User: How can a small helical binder grip a surface where greasy side chains sit among charged ones? The target is an insect (Pterygota) Mos1 transposase HTH domain-containing protein.

Target: MERTLEQRYAIKFCIKLQKTAKETFDLLTQAFKDDCLSYSKVKKWHKSFKEGREEVADEARSGRPSTSRTDDKVTRVRDLLNKDRRMSVRLMSEQLNLPKTDVHRIVSEDLAM

Starting binder: SEEEREKYRRIEEILLEAMLQILRAGSSESIDRVAREVYRELVENGGVKEEEFEPPIPEDSKREAFIDAMEFLGRVLDREREELEEAEEEEQ

Structure prediction before any mutation:
Amino acid sequence: MERTLEQRYAIKFCIKLQKTAKETFDLLTQAFKDDCLSYSKVKKWHKSFKEGREEVADEARSGRPSTSRTDDKVTRVRDLLNKDRRMSVRLMSEQLNLPKTDVHRIVSEDLAM
Amino acid sequence: SEEEREKYRRIEEILLEAMLQILRAGSSESIDRVAREVYRELVENGGVKEEEFEPPIPEDSKREAFIDAMEFLGRVLDREREELEEAEEEEQ
Repeated sequence: MERTLEQRYAIKFCIKLQKTAKETFDLLTQAFKDDCLSYSKVKKWHKSFKEGREEVADEARSGRPSTSRTDDKVTRVRDLLNKDRRMSVRLMSEQLNLPKTDVHRIVSEDLAM
Repeated sequence: SEEEREKYRRIEEILLEAMLQILRAGSSESIDRVAREVYRELVENGGVKEEEFEPPIPEDSKREAFIDAMEFLGRVLDREREELEEAEEEEQ
């Protein structure tokens, strides 16, 4: 079920390694074999990430407000990092009662760290 | 310099192999082990500064362990690429 999501993360990382869509597909075929996304889909995701798409999961049209990752969470993480720049994601997650994934994403994506 | 380019390429190779191992891992425990081994190799053999990074914290969920590990690899790569670019600017 989550094999497609894993391949999207791998594509995004391959772009950081400056791999082409073809090189990326070859690596995915090696790792996923029969479960590998088609070359057409790999090219599509590769292009999308290269053009600046940040989200790996498909956006479901749920009627949710654009504030699903709230400014409040970002502010709380920022305030902790301003007090101690060496604080780990685990410690921030525990102190803020936020999932580690949310804290990590905020640090890397919203705070440009 | 050529020495800094070689360091960066060595880091790229370590991270590529780490990704492949993570993609083939069957459990959160295996992913966590790979991430810790990669961190150790980066510090000992890749010239990465220990104080700039923390290895991913163990997770019970394979999904979360996978995401944490892949994002860790990305942070290392982004930081080391920035350092290479800064060093090359100073040489010019």

Model: It must cover the nonpolar groups without stranding charges away from water. Binder helices 1 and 3 face a helical patch of target Y9, A10, F13, C14, L17, L27, A31 and F32, bordered by E6 and K16. All structures and outcomes here are calculated, and none is measured in an assay. Each design is compared with the reference, the best so far.

User: What do binder swaps D60R, E64T, D68R and G74S do? Only G74 reaches the target, grazing F13 and K16.

Model: Predicted binding is stronger, and this becomes the reference. The pose shifts and S74 rests against target K16. The other swaps make no lasting contact but remove negative charge, so either packing or overall charge could be responsible.

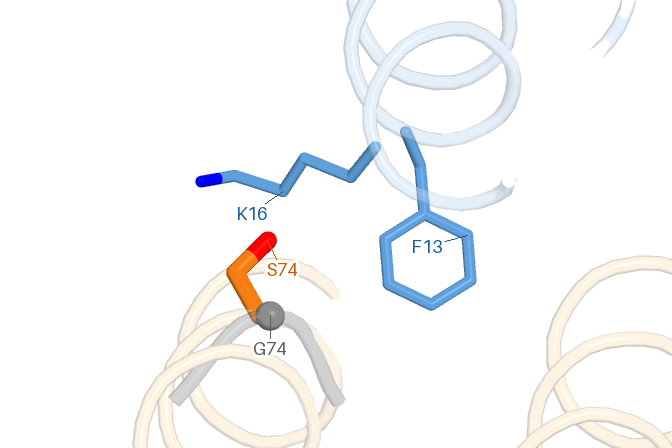
G74S beside target F13 and K16, with the old side chain gray, the new one orange and target residues blue. These views use one predicted model apiece and draw its polar contacts as dashes; a bond that most other predictions lack is treated as absent in the text.

User: What about L20F, L23M and F66L? L20 meets target L27, L23 meets A10, A31 and F32, and F66 lies against E6 and Y9.

Model: The design ranks far worse. F20 adds target A31, M23 trades A31 for E6, and L66 keeps its partners. The pose moves, separating binder L16 from target L27 and binder K62 from target E6. The reshaped side chains may fit less snugly.

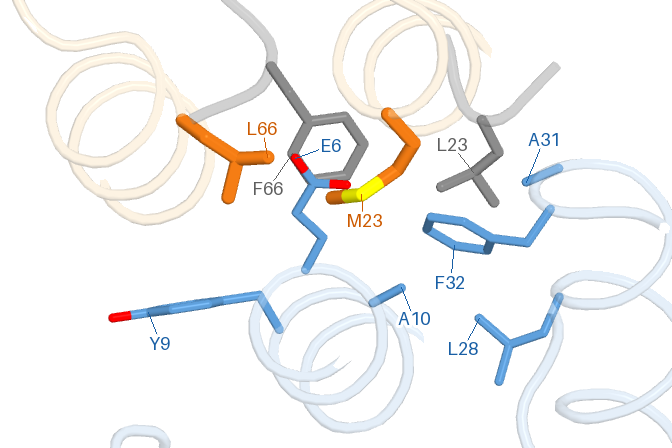
L23M and F66L near target E6, Y9, A10, A31 and F32.

User: And M19H with S74D? M19 covers target A10, F13 and C14, while S74 touches K16.

Model: The predicted effect is strongly negative. D74 gains a salt bridge to target K16, but H19 loses C14, and binder L16 and K62 again lose their partners L27 and E6. A polar ring probably suits this greasy spot poorly.

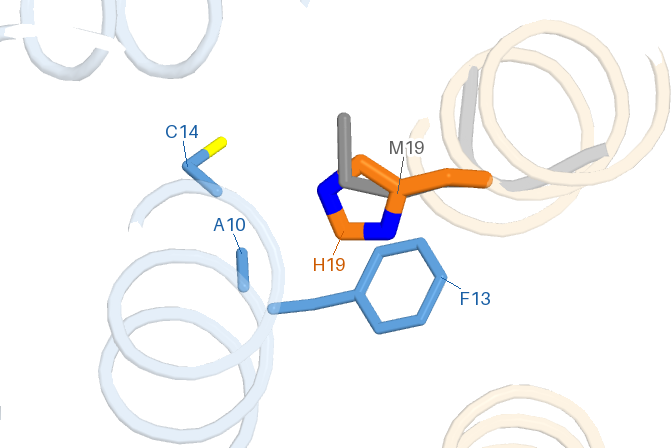
M19H against target A10, F13 and C14.

User: Suppose the swaps are L16D and D78E. Binder L16 touches target L17 and L27, and D78 pairs with target K16.

Model: This is expected to be a much weaker binder. E78 keeps the salt bridge, and D16 forms one with target K19 but loses L27. The pose shifts, and binder M19 leaves target A10. Putting a carboxylate beside leucine may cost more than the ion pair repays.

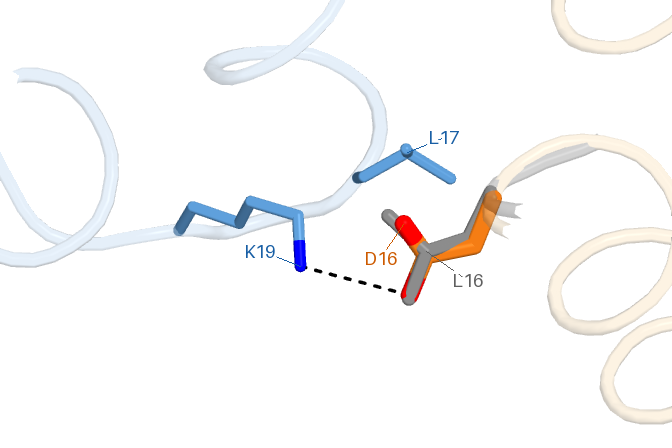
L16D near target L17 and K19.

User: How do E12P, L73F and S74T fare? The old residues touch target L17, F13 and K16, respectively.

Model: Predicted binding is weaker. F73 and T74 keep their partners, P12 only brushes target L17, binder M19 loses target C14, and binder K62 loses its salt bridge. Proline may disturb helix 1, since it lacks a backbone NH.

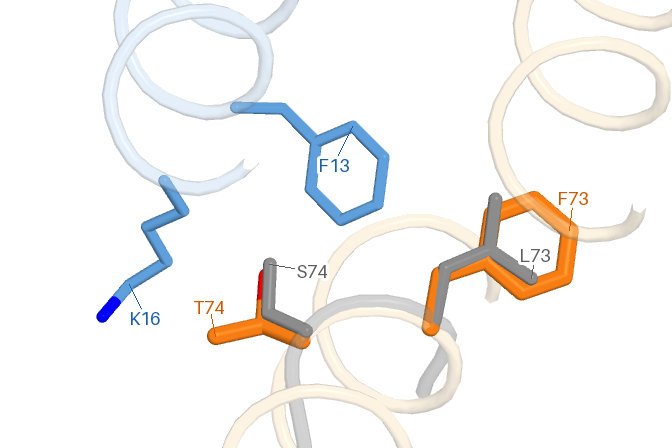
S74T and L73F beside target F13 and K16.

User: Consider L16V, F66Q, D78Q and R81S. Binder L16 meets target L17 and L27, F66 meets E6 and Y9, D78 pairs with K16, and R81 hydrogen-bonds to that lysine's backbone.

Model: The calculation strongly disfavors them. V16 keeps only target L17, Q66 loses Y9, Q78 makes a hydrogen bond in place of the salt bridge, and S81 loses contact. In the shifted pose, binder M19 gains target L27, while binder L23 and K62 lose A10 and E6. Losing aromatic packing and an ion pair together plausibly hurts.

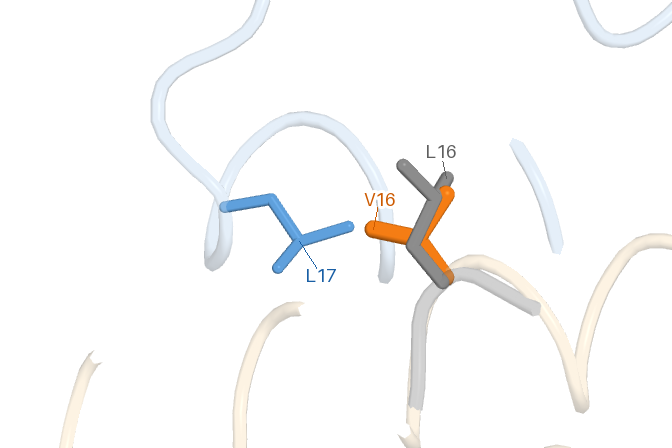
L16V next to target L17.

User: What happens with E12K and L77I? E12 touches target L17, and L77 spans F13, K16 and L17.

Model: The design ranks better and becomes the reference. K12 keeps target L17 and hydrogen-bonds to Q18, while I77 keeps K16 and L17. Lysine's long chain may explain the gain by reaching a polar partner across a leucine. The gain comes despite I77 losing target F13, binder K62 its salt bridge and binder R81 its backbone hydrogen bond.

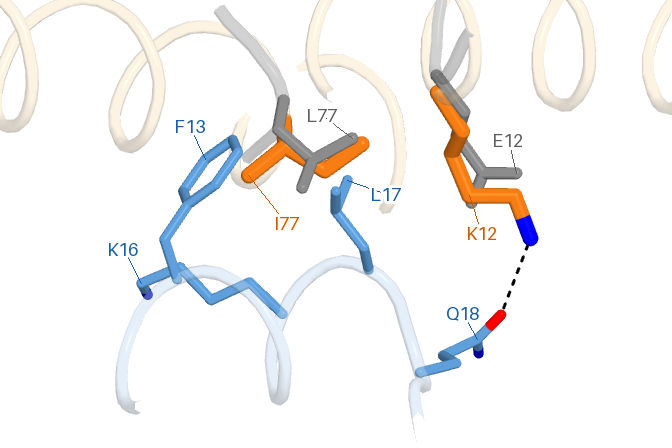
L77I and E12K with target F13, K16, L17 and Q18.

User: Take L16I, M19R, L20Q and L73E. Between them, the old residues cover target A10, F13, C14, L17 and L27.

Model: Predicted binding is far weaker, and no reliable pose emerges, so new contacts cannot be described. Charged and polar groups probably cannot replace so much nonpolar cover.

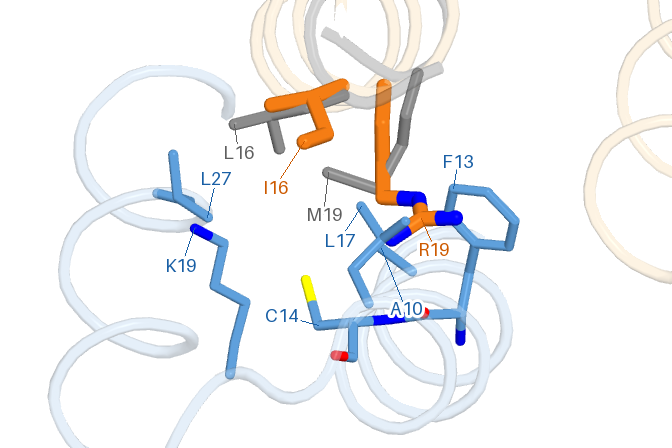
M19R and L16I laid onto the reference pose near target A10, F13, C14, L17 and L27.

User: And I67M, L73Q, S74R and D78I? I67 touches target Y9, L73 touches F13, and both S74 and D78 engage K16.

Model: This ranks far worse, with no trustworthy placement on the target. Removing the acid beside target K16 while adding an arginine could turn attraction into repulsion, and glutamine may cover F13 poorly.

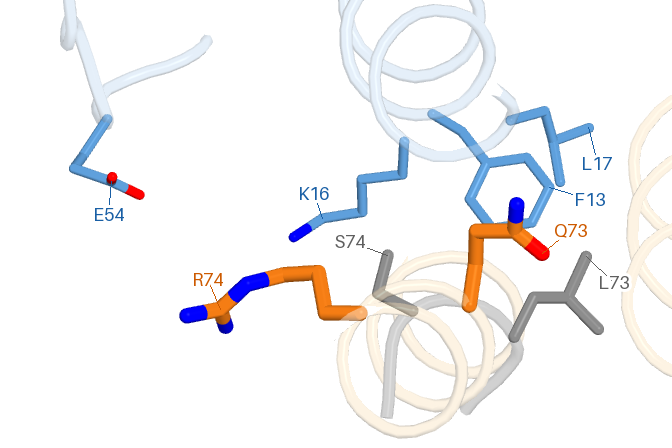
S74R and L73Q laid onto the reference pose near target F13, K16 and L17.

User: What of Y8R with L73Y? Binder Y8 skims target K16 and Q18, and L73 lies against F13.

Model: The predicted effect is large and negative. R8 makes no lasting contact, while Y73 still meets target F13. The contacts don't explain so large a drop, although the design containing L73F also ranks worse, hinting that rings fit poorly here.

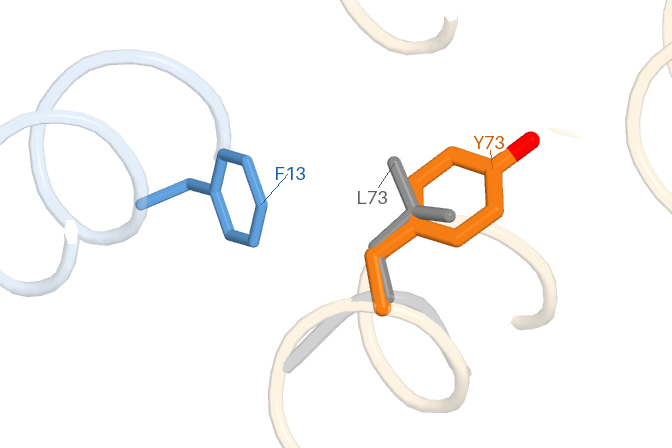
L73Y against target F13.

User: How about L16A, I67L and E83A? Binder L16 touches target L17 and L27, I67 touches Y9, and E83 has no partner.

Model: The calculation favors this design, making it the reference. A16 only grazes target L17, L67 adds M1 to Y9, and A83 stays clear. Binder L15, M19 and L20 gain target L17, L27 and Q30, respectively, while binder M70 loses Y9. Alanine may let its neighbors settle closer while supporting the helix better than aspartate, valine or isoleucine, though its contribution isn't isolated.

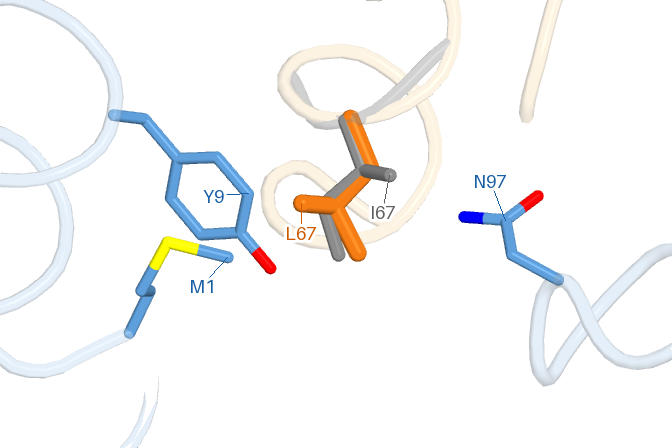
I67L near target M1 and Y9.

User: Do E59Q, E82A and E90A matter? None of these glutamates holds the target.

Model: Predicted binding is essentially unchanged, so the reference stays. The replacements make no lasting contacts either, and binder R81 now sits near the like-charged target K16. Removing acids away from the interface seems insufficient here.

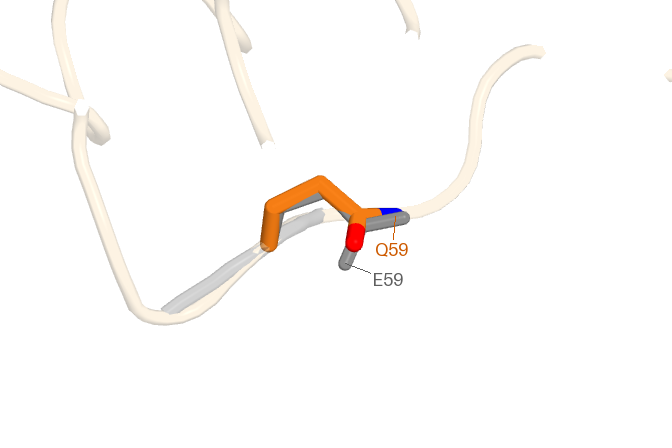
E59Q, with no target residue close enough to draw.

User: What about K62E and R63Y? K62 brushes target E6, and R63 rests on M1.

Model: A weaker binder is expected. E62 loses contact, Y63 moves to target L5, and the shifted pose takes binder F66 and L67 off target M1. Repulsion from target E6 or the lost packing could be responsible.

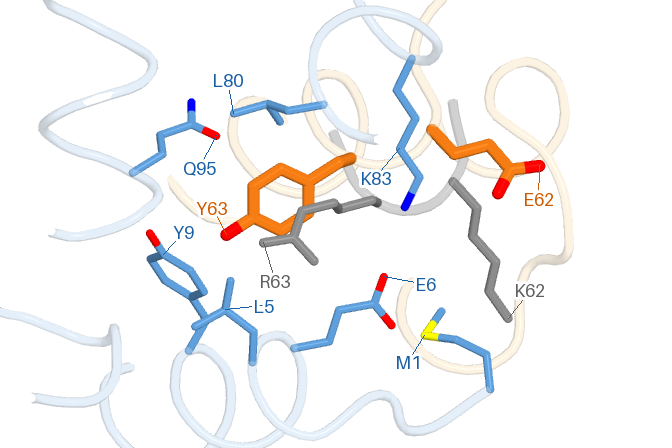
R63Y and K62E near target M1, L5, E6 and Y9.

User: Consider A16S, L23P, R63V and R81M. A16 grazes target L17, L23 meets A10, A31 and F32, R63 touches M1, and R81 skims K16.

Model: The design is heavily disfavored, and its pose is too uncertain to interpret. Proline is the likeliest cause, since it removes a well-packed leucine and may distort helix 1.

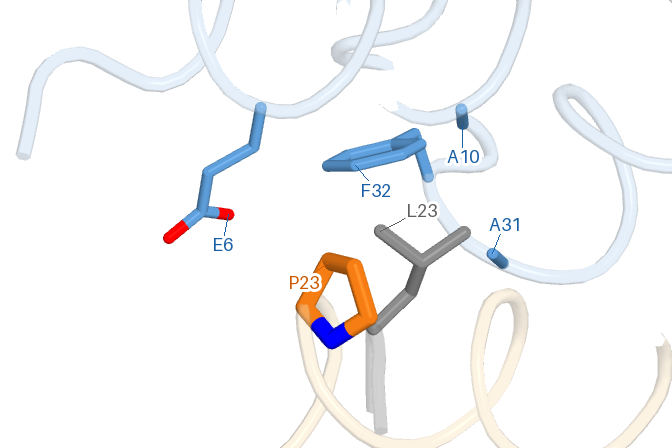
L23P laid onto the reference pose among target E6, A10, A31 and F32.

User: And K62R with E85R? K62 lightly touches target E6, and E85 has no partner.

Model: The ranking is about level, and the reference holds. R62 forms a salt bridge with target E6, while R85 stays unpaired. Water may compete for these charges, leaving little net gain.

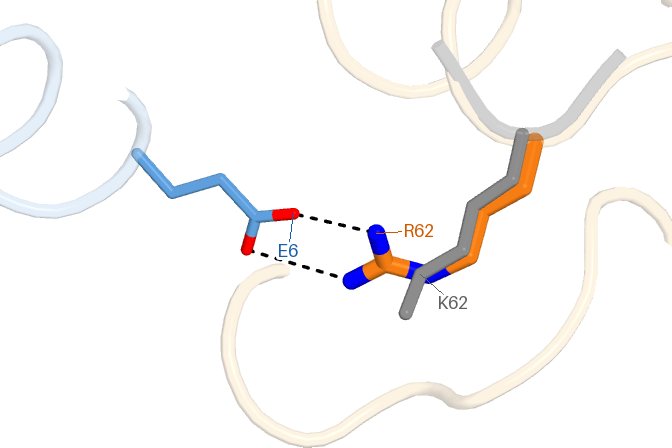
K62R beside target E6.

User: What if K62R comes with V38A? K62 again starts by brushing target E6, and V38, on binder helix 2, is off the interface.

Model: The predicted effect is neutral, so neither swap is kept. A38 makes no contact and R62 again bridges to target E6, reinforcing the inference that this pair adds little.

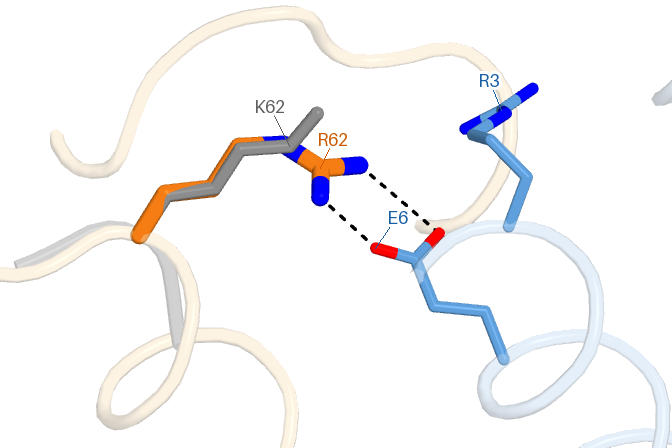
K62R near target R3 and E6.

User: Which design comes out best overall?

Model: The one carrying E12K, L16A, D60R, E64T, I67L, D68R, G74S, L77I and E83A. Its predicted binding is far stronger than the start's, with a confidently modelled interface.

Final binder: SEEEREKYRRIKEILAEAMLQILRAGSSESIDRVAREVYRELVENGGVKEEEFEPPIPERSKRTAFLRAMEFLSRVIDREREALEEAEEEEQ

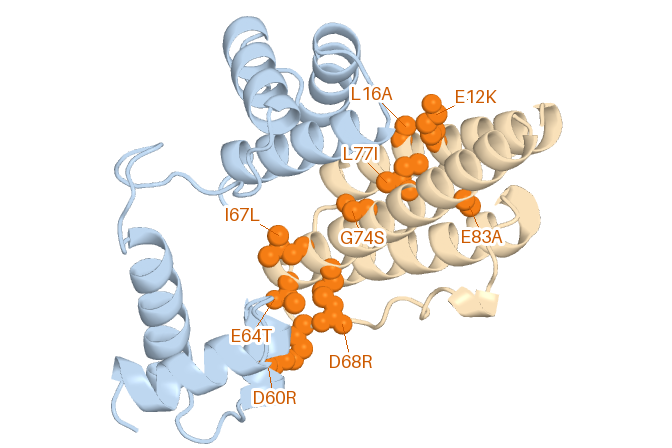
The final complex, with the target pale blue, the binder pale orange and side chains that differ from the start as orange spheres.

User: So what does this target want from a binder?

Model: The predictions favor a continuous nonpolar face. On binder helix 1, L15, M19, L20 and L23 cover target A10, F13, C14, L17, L27, A31 and F32, with room for a small alanine at binder position 16. On helix 3, F66 and L67 meet target M1 and Y9, M70 and L73 meet F13, and I77 meets K16 and L17.

At the rim, they favor binder K12 reaching target Q18, R24 bonding to the backbone of Q30, and R63 resting on M1, with a small S74 and an acidic D78 beside target K16.

They disfavor designs with polar groups at binder positions 19, 66 or 73, rings at 73, or proline in helix 1, and added salt bridges do not by themselves bring a predicted gain. Because the swaps come in groups, these preferences are firmer for the whole face than for any single residue.